A pocket lined with aromatic rings and rimmed with charges poses two chemical problems: a binder has to cover the greasy interior and also satisfy the polar groups around it. Here the pocket belonged to mouse FKBP2, a peptidyl-prolyl cis-trans isomerase, and the binder was an antibody Fv. All complexes were modeled and all outcomes predicted from them, with nothing measured.

Target: AEGKRKLQIGVKKRVDHCPIKSRKGDVLHMHYTGKLEDGTEFDSSLPQNQPFVFSLGTGQVIKGWDQGLLGMCEGEKRKLVIPSELGYGERGAPPKIPGGATLVFEVELLKIERRSEL

Starting design: VH: EVQLVESGGGLVQPGRSLRLSCAASGFDFGNYNMNWVRQAPGKGLEWVSGIQHSEVDTSYADSVQGRFTISRDNGKNSLYLQMNSLRAEDTALYFCAKNPFLFRHIPDGAVWGQGTMVTVSS VL: QSELTQPRSVSGSPGQSVTISCTGSSSNIGRGFNVHWYQQHPGKAPKLLISGNSNRPSGVPDRFSGSKSGNTASLTISGLQAEDEADYYCQSLDVSADRDVFGTGTDVTVL

Backbone model:
């Protein structure tokens, strides 16, 4: 490896009863708050109290989310520290996310929707 | 600046094949899902096919399933659509589209090319 | 079934507000998936107008606003201008079809 920075995943709230864990293809309902490394908030689902919904592991969100949210239980909270290679890269997403930015997310998994395996 | 340039369209007879190409620049192409979307003359937009950044996971509209094959080469920043067994109803302007990431308050928008015209007529 | 319904056309005079509805189902908009809006002038490629239900990309005037409730998303153009005459499309994911779905399109006419 050429010394690439790695995704850091911290469990902020564990859940004792976890009958299913998130996997690729699940539709997840999340709350999140995203901040730059200096603490500047750039996005959050909390002010509108409306869950964010997406399909895990399908490229609908940045790579750091698709990797960092695997194996997550309903009710679990995580902190993700996402290097720019797994985020918005050298280009960023101006004006809110500068190029090369490390992103820090606190997330809560509210609900896993899993389609029939048929 | 993000740019998508489609090519490979033309006039063909029913039953023949065409291969469309889309050259991408100005973004980290290999990190984004990509779509082909078409628009028949005077009609609305119709999603045709999508491919995930992994180069493996693909999906197709029912109208093209089994006849069209989407592919990409992340090393060449290129997206492709192989169109076999073309029909008159495939006549449309075909757009290459970069999907945004879905975060709620980040203005990472979808970007479209100008399209390449495919006309299927005898 | 996997199509988002929009009015065929809406019209308004310059300076007025118009609202375009985009109605889906519990398998798409009602599931909570984000809705995107595109503006398409004749002969041009579609242009992203609103992302993530309500965000305006750089360069999109603040007279365009979006909202979502239940199975319906809405695009509002306040202070209608001549250049707003175009076709408008909504888009969402559809969990039952595992694909993108587009609205039927709305032709906005400026009187």
């Amino acid at each position: 490896a050429e010394g690439k920075r790695k995704l850091q995943i911290g469990v902020k709230k564990r859940v004792d009863h976890c009958p299913i864990k998130s996997r690729k293809g699940d539709v997840l309902h999340m709350h999140y708050t995203g901040k730059l490394e200096d603490g500047t908030e750039f996005d959050s689902s909390l002010p509108q109290n409306q869950p964010f919904v997406f399909s895990l592991g399908t490229g609908q969100v940045i790579k750091g989310w698709d990797q960092g949210l695997l194996g997550m239980c309903e009710g679990e909270k995580r902190k993700l520290v996402i290097p720019s290679e797994l985020g918005y890269g050298e280009r960023g997403a101006p004006p809110k996310i500068p190029g090369g930015a490390t992103l820090v997310f606190e997330v809560e998994l509210l609900k896993i929707e899993r389609r029939s395996e048929l | 600046e993000v740019q998508l340039v489609e090519s490979g369209g033309g006039l063909v007879q029913p039953g023949r094949s065409l291969r469309l190409s889309c050259a991408a620049s100005g973004f980290d192409f290999g990190n984004y899902n990509m779509n082909w979307v078409r628009q028949a003359p005077g009609k609305g937009l119709e999603w045709v096919s999508g491919i995930q950044h992994s180069e493996v996971d693909t999906s197709y509209a029912d109208s093209v399933q089994g006849r069209f094959t989407i592919s990409r080469d992340n090393g060449k920043n290129s997206l492709y659509l192989q169109m076999n067994s073309l029909r008159a109803e495939d006549t449309a302007l075909y757009f290459c589209a970069k999907n945004p990431f879905l975060f709620r308050h980040i203005p990472d928008g979808a970007v479209w090319g100008q399209g390449t015209m495919v006309t299927v007529s005898s | 079934q996997s199509e988002l319904t929009q009015p065929r056309s809406v019209s308004g005079s310059p300076g007025q507000s118009v609202t375009i509805s985009c109605t889906g189902s519990s398998s798409n908009i009602g599931r909570g998936f984000n809705v995107h809006w595109y503006q398409q002038h004749p002969g041009k490629a579609p242009k992203l107008l609103i992302s993530g239900n309500s965000n305006r990309p750089s360069g999109v005037p603040d007279r365009f606003s979006g909202s979502k409730s239940g199975n319906t998303a809405s695009l509002t153009i306040s202070g209608l201008q001549a250049e707003d005459e175009a076709d408008y499309y909504c888009q969402s994911l559809d969990v039952s079809a595992d694909r993108d779905v587009f609205g039927t399109g709305t032709d906005v006419t400026v009187l």

Binder residues carry H: or L: for the heavy or light chain, and target residues have no prefix. Numbering is sequential along each chain. Each step was compared with the baseline, the best design up to that point.

The first step put leucine in place of H:Phe103 and valine in place of H:Ile106, both in CDR-H3. The phenylalanine had nestled among Tyr32, Phe52, Val61, Ile62, Trp65, Tyr88 and Phe105, and the isoleucine against Phe42, Asp43, Tyr88 and Ile97. The pair probably underperformed in silico and was dropped. Leucine retained only Tyr32 and Tyr88 while valine merely grazed the target, suggesting an underfilled pocket.

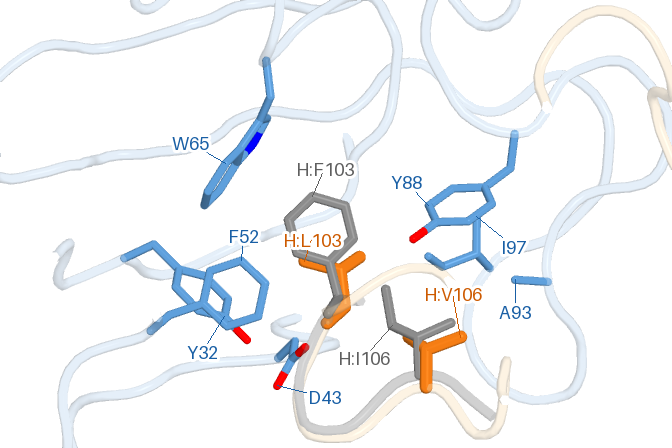
Leucine at H:103 and valine at H:106 near Tyr32, Tyr88 and Ile97, with old side chains gray, new ones orange and target residues blue. Throughout, dashed lines are the polar contacts of just the one model drawn; a bond that most other predictions lack is treated as absent in the text.

Next came leucine in place of both H:Phe103 and H:Phe101, whose ring had rested on Val61, Ile62 and Tyr88. Predicted affinity was probably lower, and the baseline stood. H:Leu101 lost Tyr88, and H:Leu103 lost Phe52, Val61 and Ile62, so the pair may have buried less nonpolar surface.

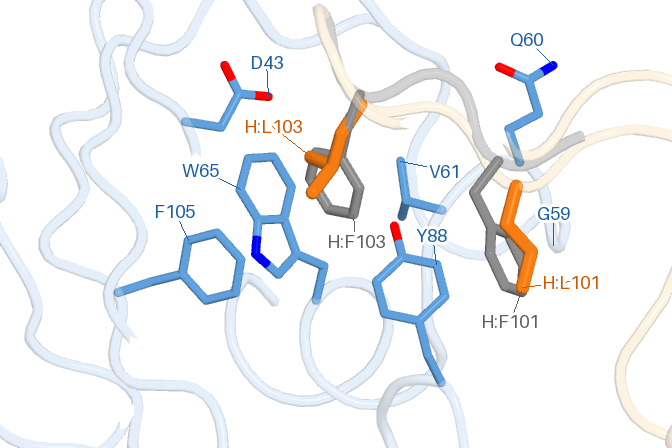
Leucines at H:101 and H:103 with Val61, Trp65 and Tyr88.

Valine in place of H:Ile106 was then paired with glutamate in place of L:Val95, a CDR-L3 residue lying against Arg115. Predicted affinity fell sharply. The antibody sat differently, with H:Val106 making no lasting contact and the glutamate only brushing Gly25 and Arg115. An opposite charge nearby did not guarantee a salt bridge, though neither edit could be blamed alone.

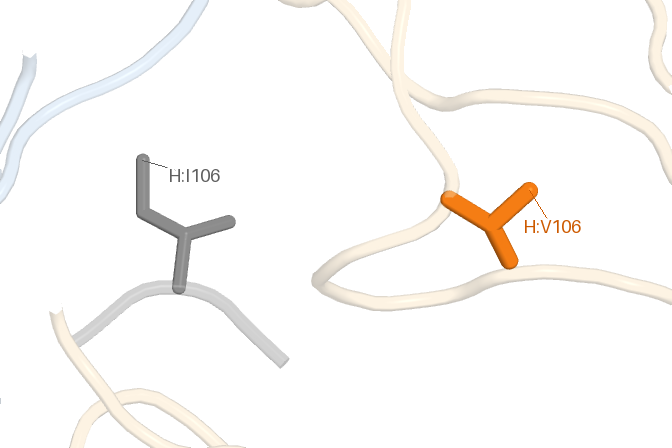
Valine at H:106, with the old binder overlaid on the new pose.

The fourth step tested leucine in place of the pocket residue H:Phe103 by itself. This was predicted to be deleterious. Leucine reached Phe52, Trp65 and Phe105 but gave up the ring's other partners, and CDR-L3 lost its hold on Arg115. In this background, the larger ring apparently fitted better.

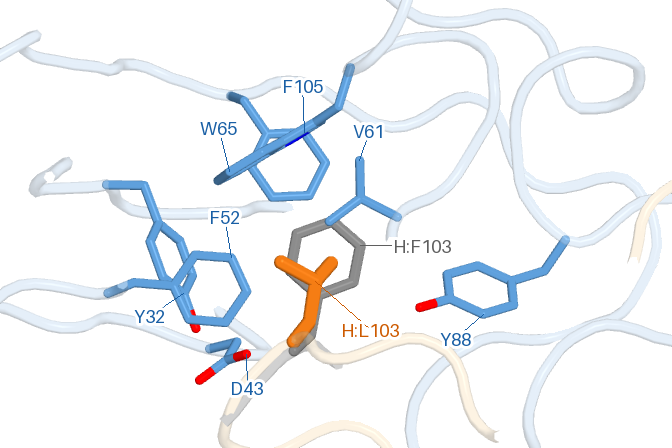
Leucine at H:103 among Phe52, Trp65 and Phe105.

Leucine in place of H:Ile106 moved a branch on the side chain facing Phe42, Asp43, Tyr88 and Ile97. The edit was predicted to be neutral and was not kept. Leucine preserved the nonpolar partners that valine had failed to hold, so size probably mattered more here than branching.

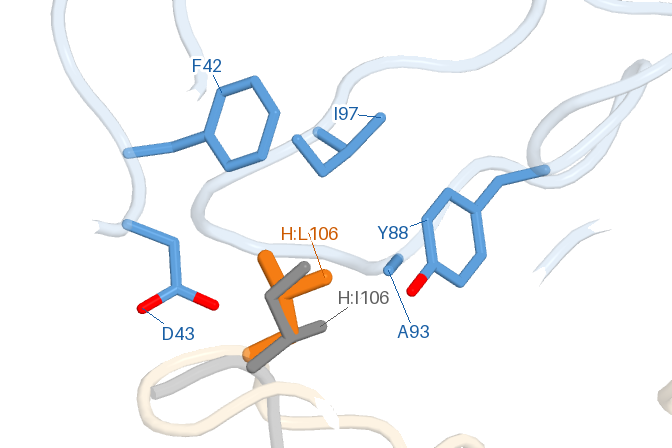
Leucine at H:106 beside Phe42, Tyr88 and Ile97.

The sixth step put leucine in place of H:Asn31 in CDR-H1 and arginine in place of H:His105 in CDR-H3. The asparagine had hydrogen-bonded to Lys63, and the histidine to Asp43, with further bonds from its backbone to Asp43 and Lys96. The combination was computed to be strongly unfavorable. No reliable arrangement of the complex emerged, leaving no contacts to interpret.

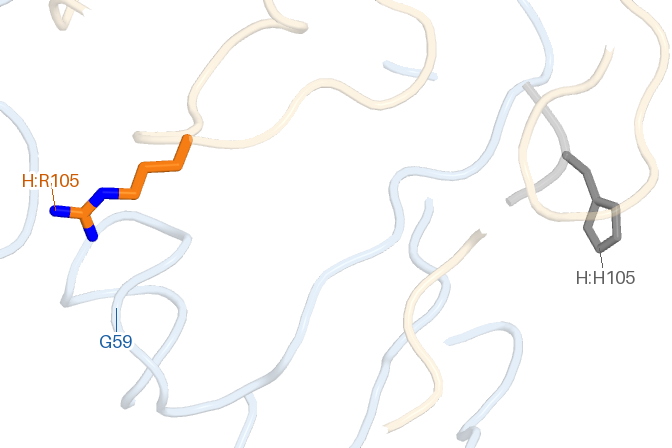
Arginine at H:105 with Gly59, the old binder superimposed on the new pose.

Leucine in place of H:Phe103 returned, alongside phenylalanine in place of L:Leu93, a CDR-L3 residue that had skimmed Gln60. Predicted affinity rose, and both edits entered the baseline. H:Leu103 met Tyr32, Phe52, Trp65 and Phe105, while L:Phe33 gained Phe54 and L:Val95 gained Val27. Because the heavy-chain edit alone had been unfavorable, the benefit pointed to L:Phe93. That ring still only skimmed Gln60, so its direct contacts did not explain why.

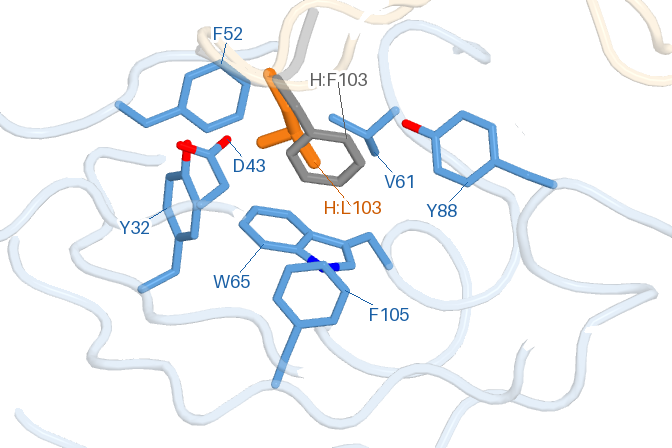
Leucine at H:103 with Tyr32, Phe52, Trp65 and Phe105.

Arginine in place of H:Phe101 then brought a charge to the patch formed by Val61, Ile62 and Tyr88. Predicted affinity was about the same, so the baseline stayed. Arginine lay along Val61 and Ile62 and hydrogen-bonded to the Gly87 backbone, which perhaps offset the lost contact with Tyr88.

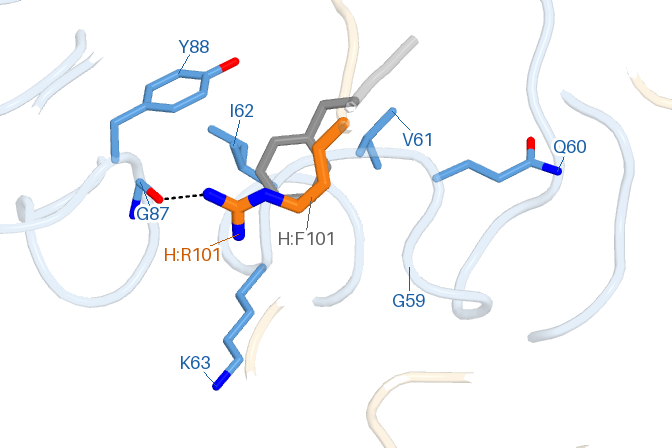
Arginine at H:101 near Val61, Ile62 and Gly87.

The ninth step put methionine in place of H:Pro107, which had no persistent target contact, and phenylalanine in place of L:Gly32, which had lightly touched Val53 from CDR-L1. The variant underperformed severely in silico and could not be placed on the target with confidence. Proline restricts a backbone and glycine permits unusual turns, so either edit might have distorted its loop.

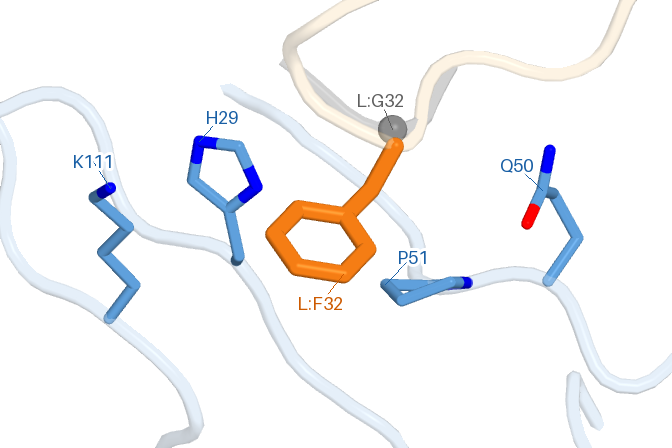
Phenylalanine at L:32 with His29, Gln50 and Pro51, the old binder overlaid on the new pose.

Leucine in place of H:Asn31, the partner of Lys63, was next combined with isoleucine in place of L:Phe33, which had covered Val27, Val53 and Phe54. Together they were predicted to be neutral, and neither was retained. Leucine traded the hydrogen bond for packing against Lys63 and Tyr88, while isoleucine held only Val53. Gains and losses may have canceled.

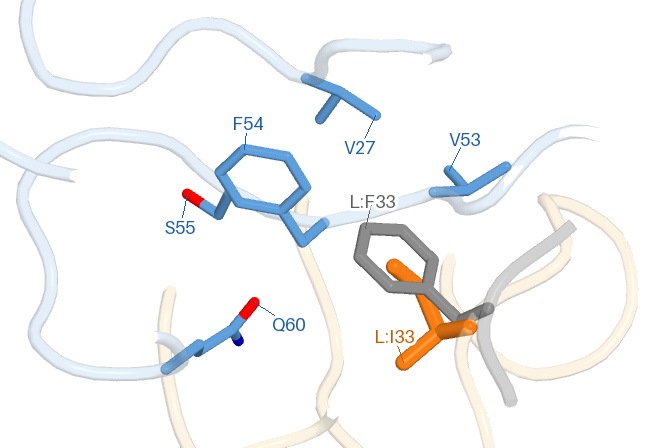
Isoleucine at L:33 beside Val27, Val53 and Phe54.

Another step put valine in place of L:Asn34 and alanine in place of L:Phe93, residues in glancing contact with Phe52 and Gln60, respectively. Predicted affinity was far lower. The antibody shifted, with valine against Val27, Phe54 and Ser55 and alanine making no stable contact. This fitted a role for L:Phe93 in seating the binder, although the valine could also have been responsible.

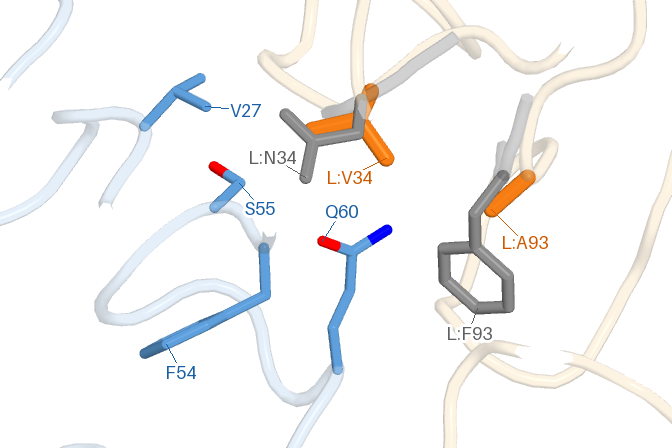
Valine at L:34 and alanine at L:93 with Val27, Phe54, Ser55 and Gln60, the old binder superimposed on the new pose.

Leucine in place of H:Phe101, still on Val61, Ile62 and Tyr88, was now tried as a single edit. It outperformed the baseline in silico and was carried forward. Leucine kept those partners, and the H:Arg104 backbone regained a hydrogen bond to Asp43, although that bond had also returned with H:Arg101 without benefit. The same leucines at H:101 and H:103 had probably been unfavorable without L:Phe93, suggesting that their fit depended on the light chain.

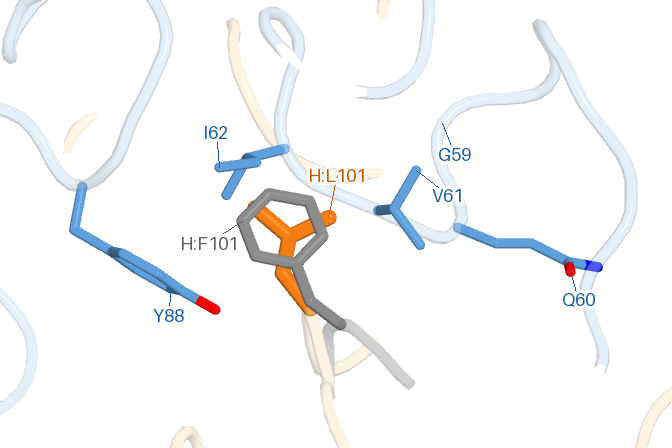
Leucine at H:101 with Val61, Ile62 and Tyr88.

Tryptophan in place of H:His53, which had grazed Gly59 and Lys63 from CDR-H2, came with arginine in place of H:Leu101 on the Val61 patch. Predicted affinity hardly moved, and both edits were set aside. Tryptophan leaned on Lys63, while arginine again exchanged Tyr88 for a bond to the Gly87 backbone, apparently an even trade overall.

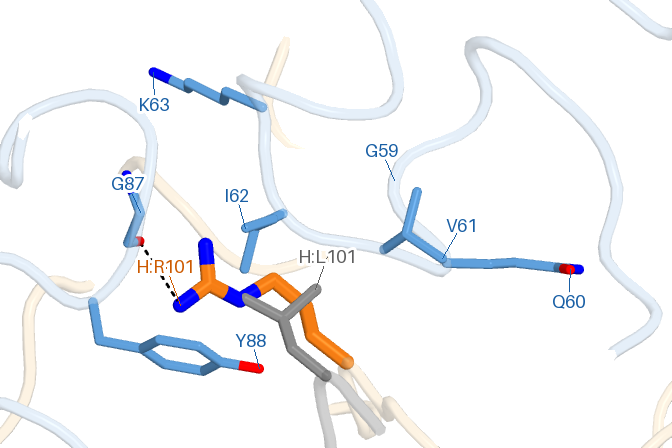
Arginine replacing leucine at H:101, near Val61, Ile62 and Gly87.

Within CDR-H3, leucine in place of H:Pro100 accompanied serine in place of H:His105. The proline had just reached Gln60, and the histidine had both pressed against and hydrogen-bonded to Asp43. The pair was computed to be favorable and joined the baseline. Serine kept the side-chain and backbone bonds to Asp43, leucine remained marginal at Gln60, and H:Asp108 regained Tyr88. A more compact donor or a less constrained loop might have helped, but the edits were not separated.

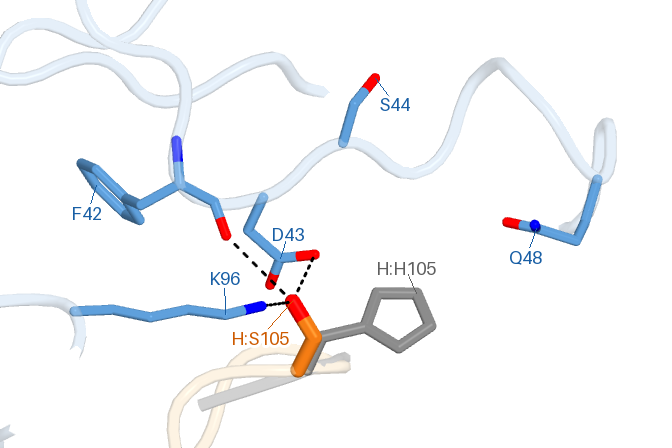
Serine at H:105 near Phe42, Asp43 and Lys96.

That design was the best overall, with predicted affinity far higher than at the start. It carried H:Leu100, H:Leu101, H:Leu103, H:Ser105 and L:Phe93.

Final design: VH: EVQLVESGGGLVQPGRSLRLSCAASGFDFGNYNMNWVRQAPGKGLEWVSGIQHSEVDTSYADSVQGRFTISRDNGKNSLYLQMNSLRAEDTALYFCAKNLLLLRSIPDGAVWGQGTMVTVSS VL: QSELTQPRSVSGSPGQSVTISCTGSSSNIGRGFNVHWYQQHPGKAPKLLISGNSNRPSGVPDRFSGSKSGNTASLTISGLQAEDEADYYCQSFDVSADRDVFGTGTDVTVL

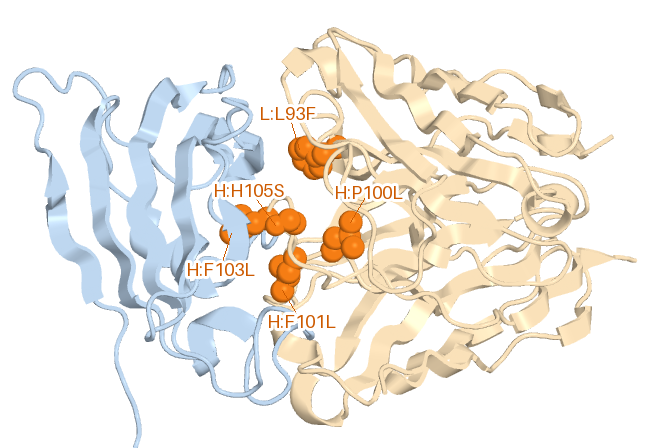
The final complex, with the target pale blue, the binder pale orange and side chains that differ from the start as orange spheres.

For this target, the predictions favored nonpolar CDR-H3 side chains in the pocket: leucine at H:101 against Val61 and Tyr88, leucine at H:103 against Phe52, Trp65 and Phe105, and isoleucine or leucine at H:106 against Phe42, Tyr88 and Ile97. The leucines at H:101 and H:103 were favored only alongside phenylalanine at L:93. Around the rim, the preferred model bonded H:Ser105 and the H:Arg104 backbone to Asp43, laid L:Phe33 across Val27, Val53 and Phe54, and paired H:Asp57 with Lys24, L:Arg31 with Glu113 and L:Asp98 with Arg115.

The predictions argued against shrinking H:Phe103 on its own. With less certainty, since these edits came in pairs, they also disfavored valine at H:106 or L:34, arginine at H:105, alanine at L:93, glutamate at L:95, and bulkier replacements for H:Pro107 and L:Gly32.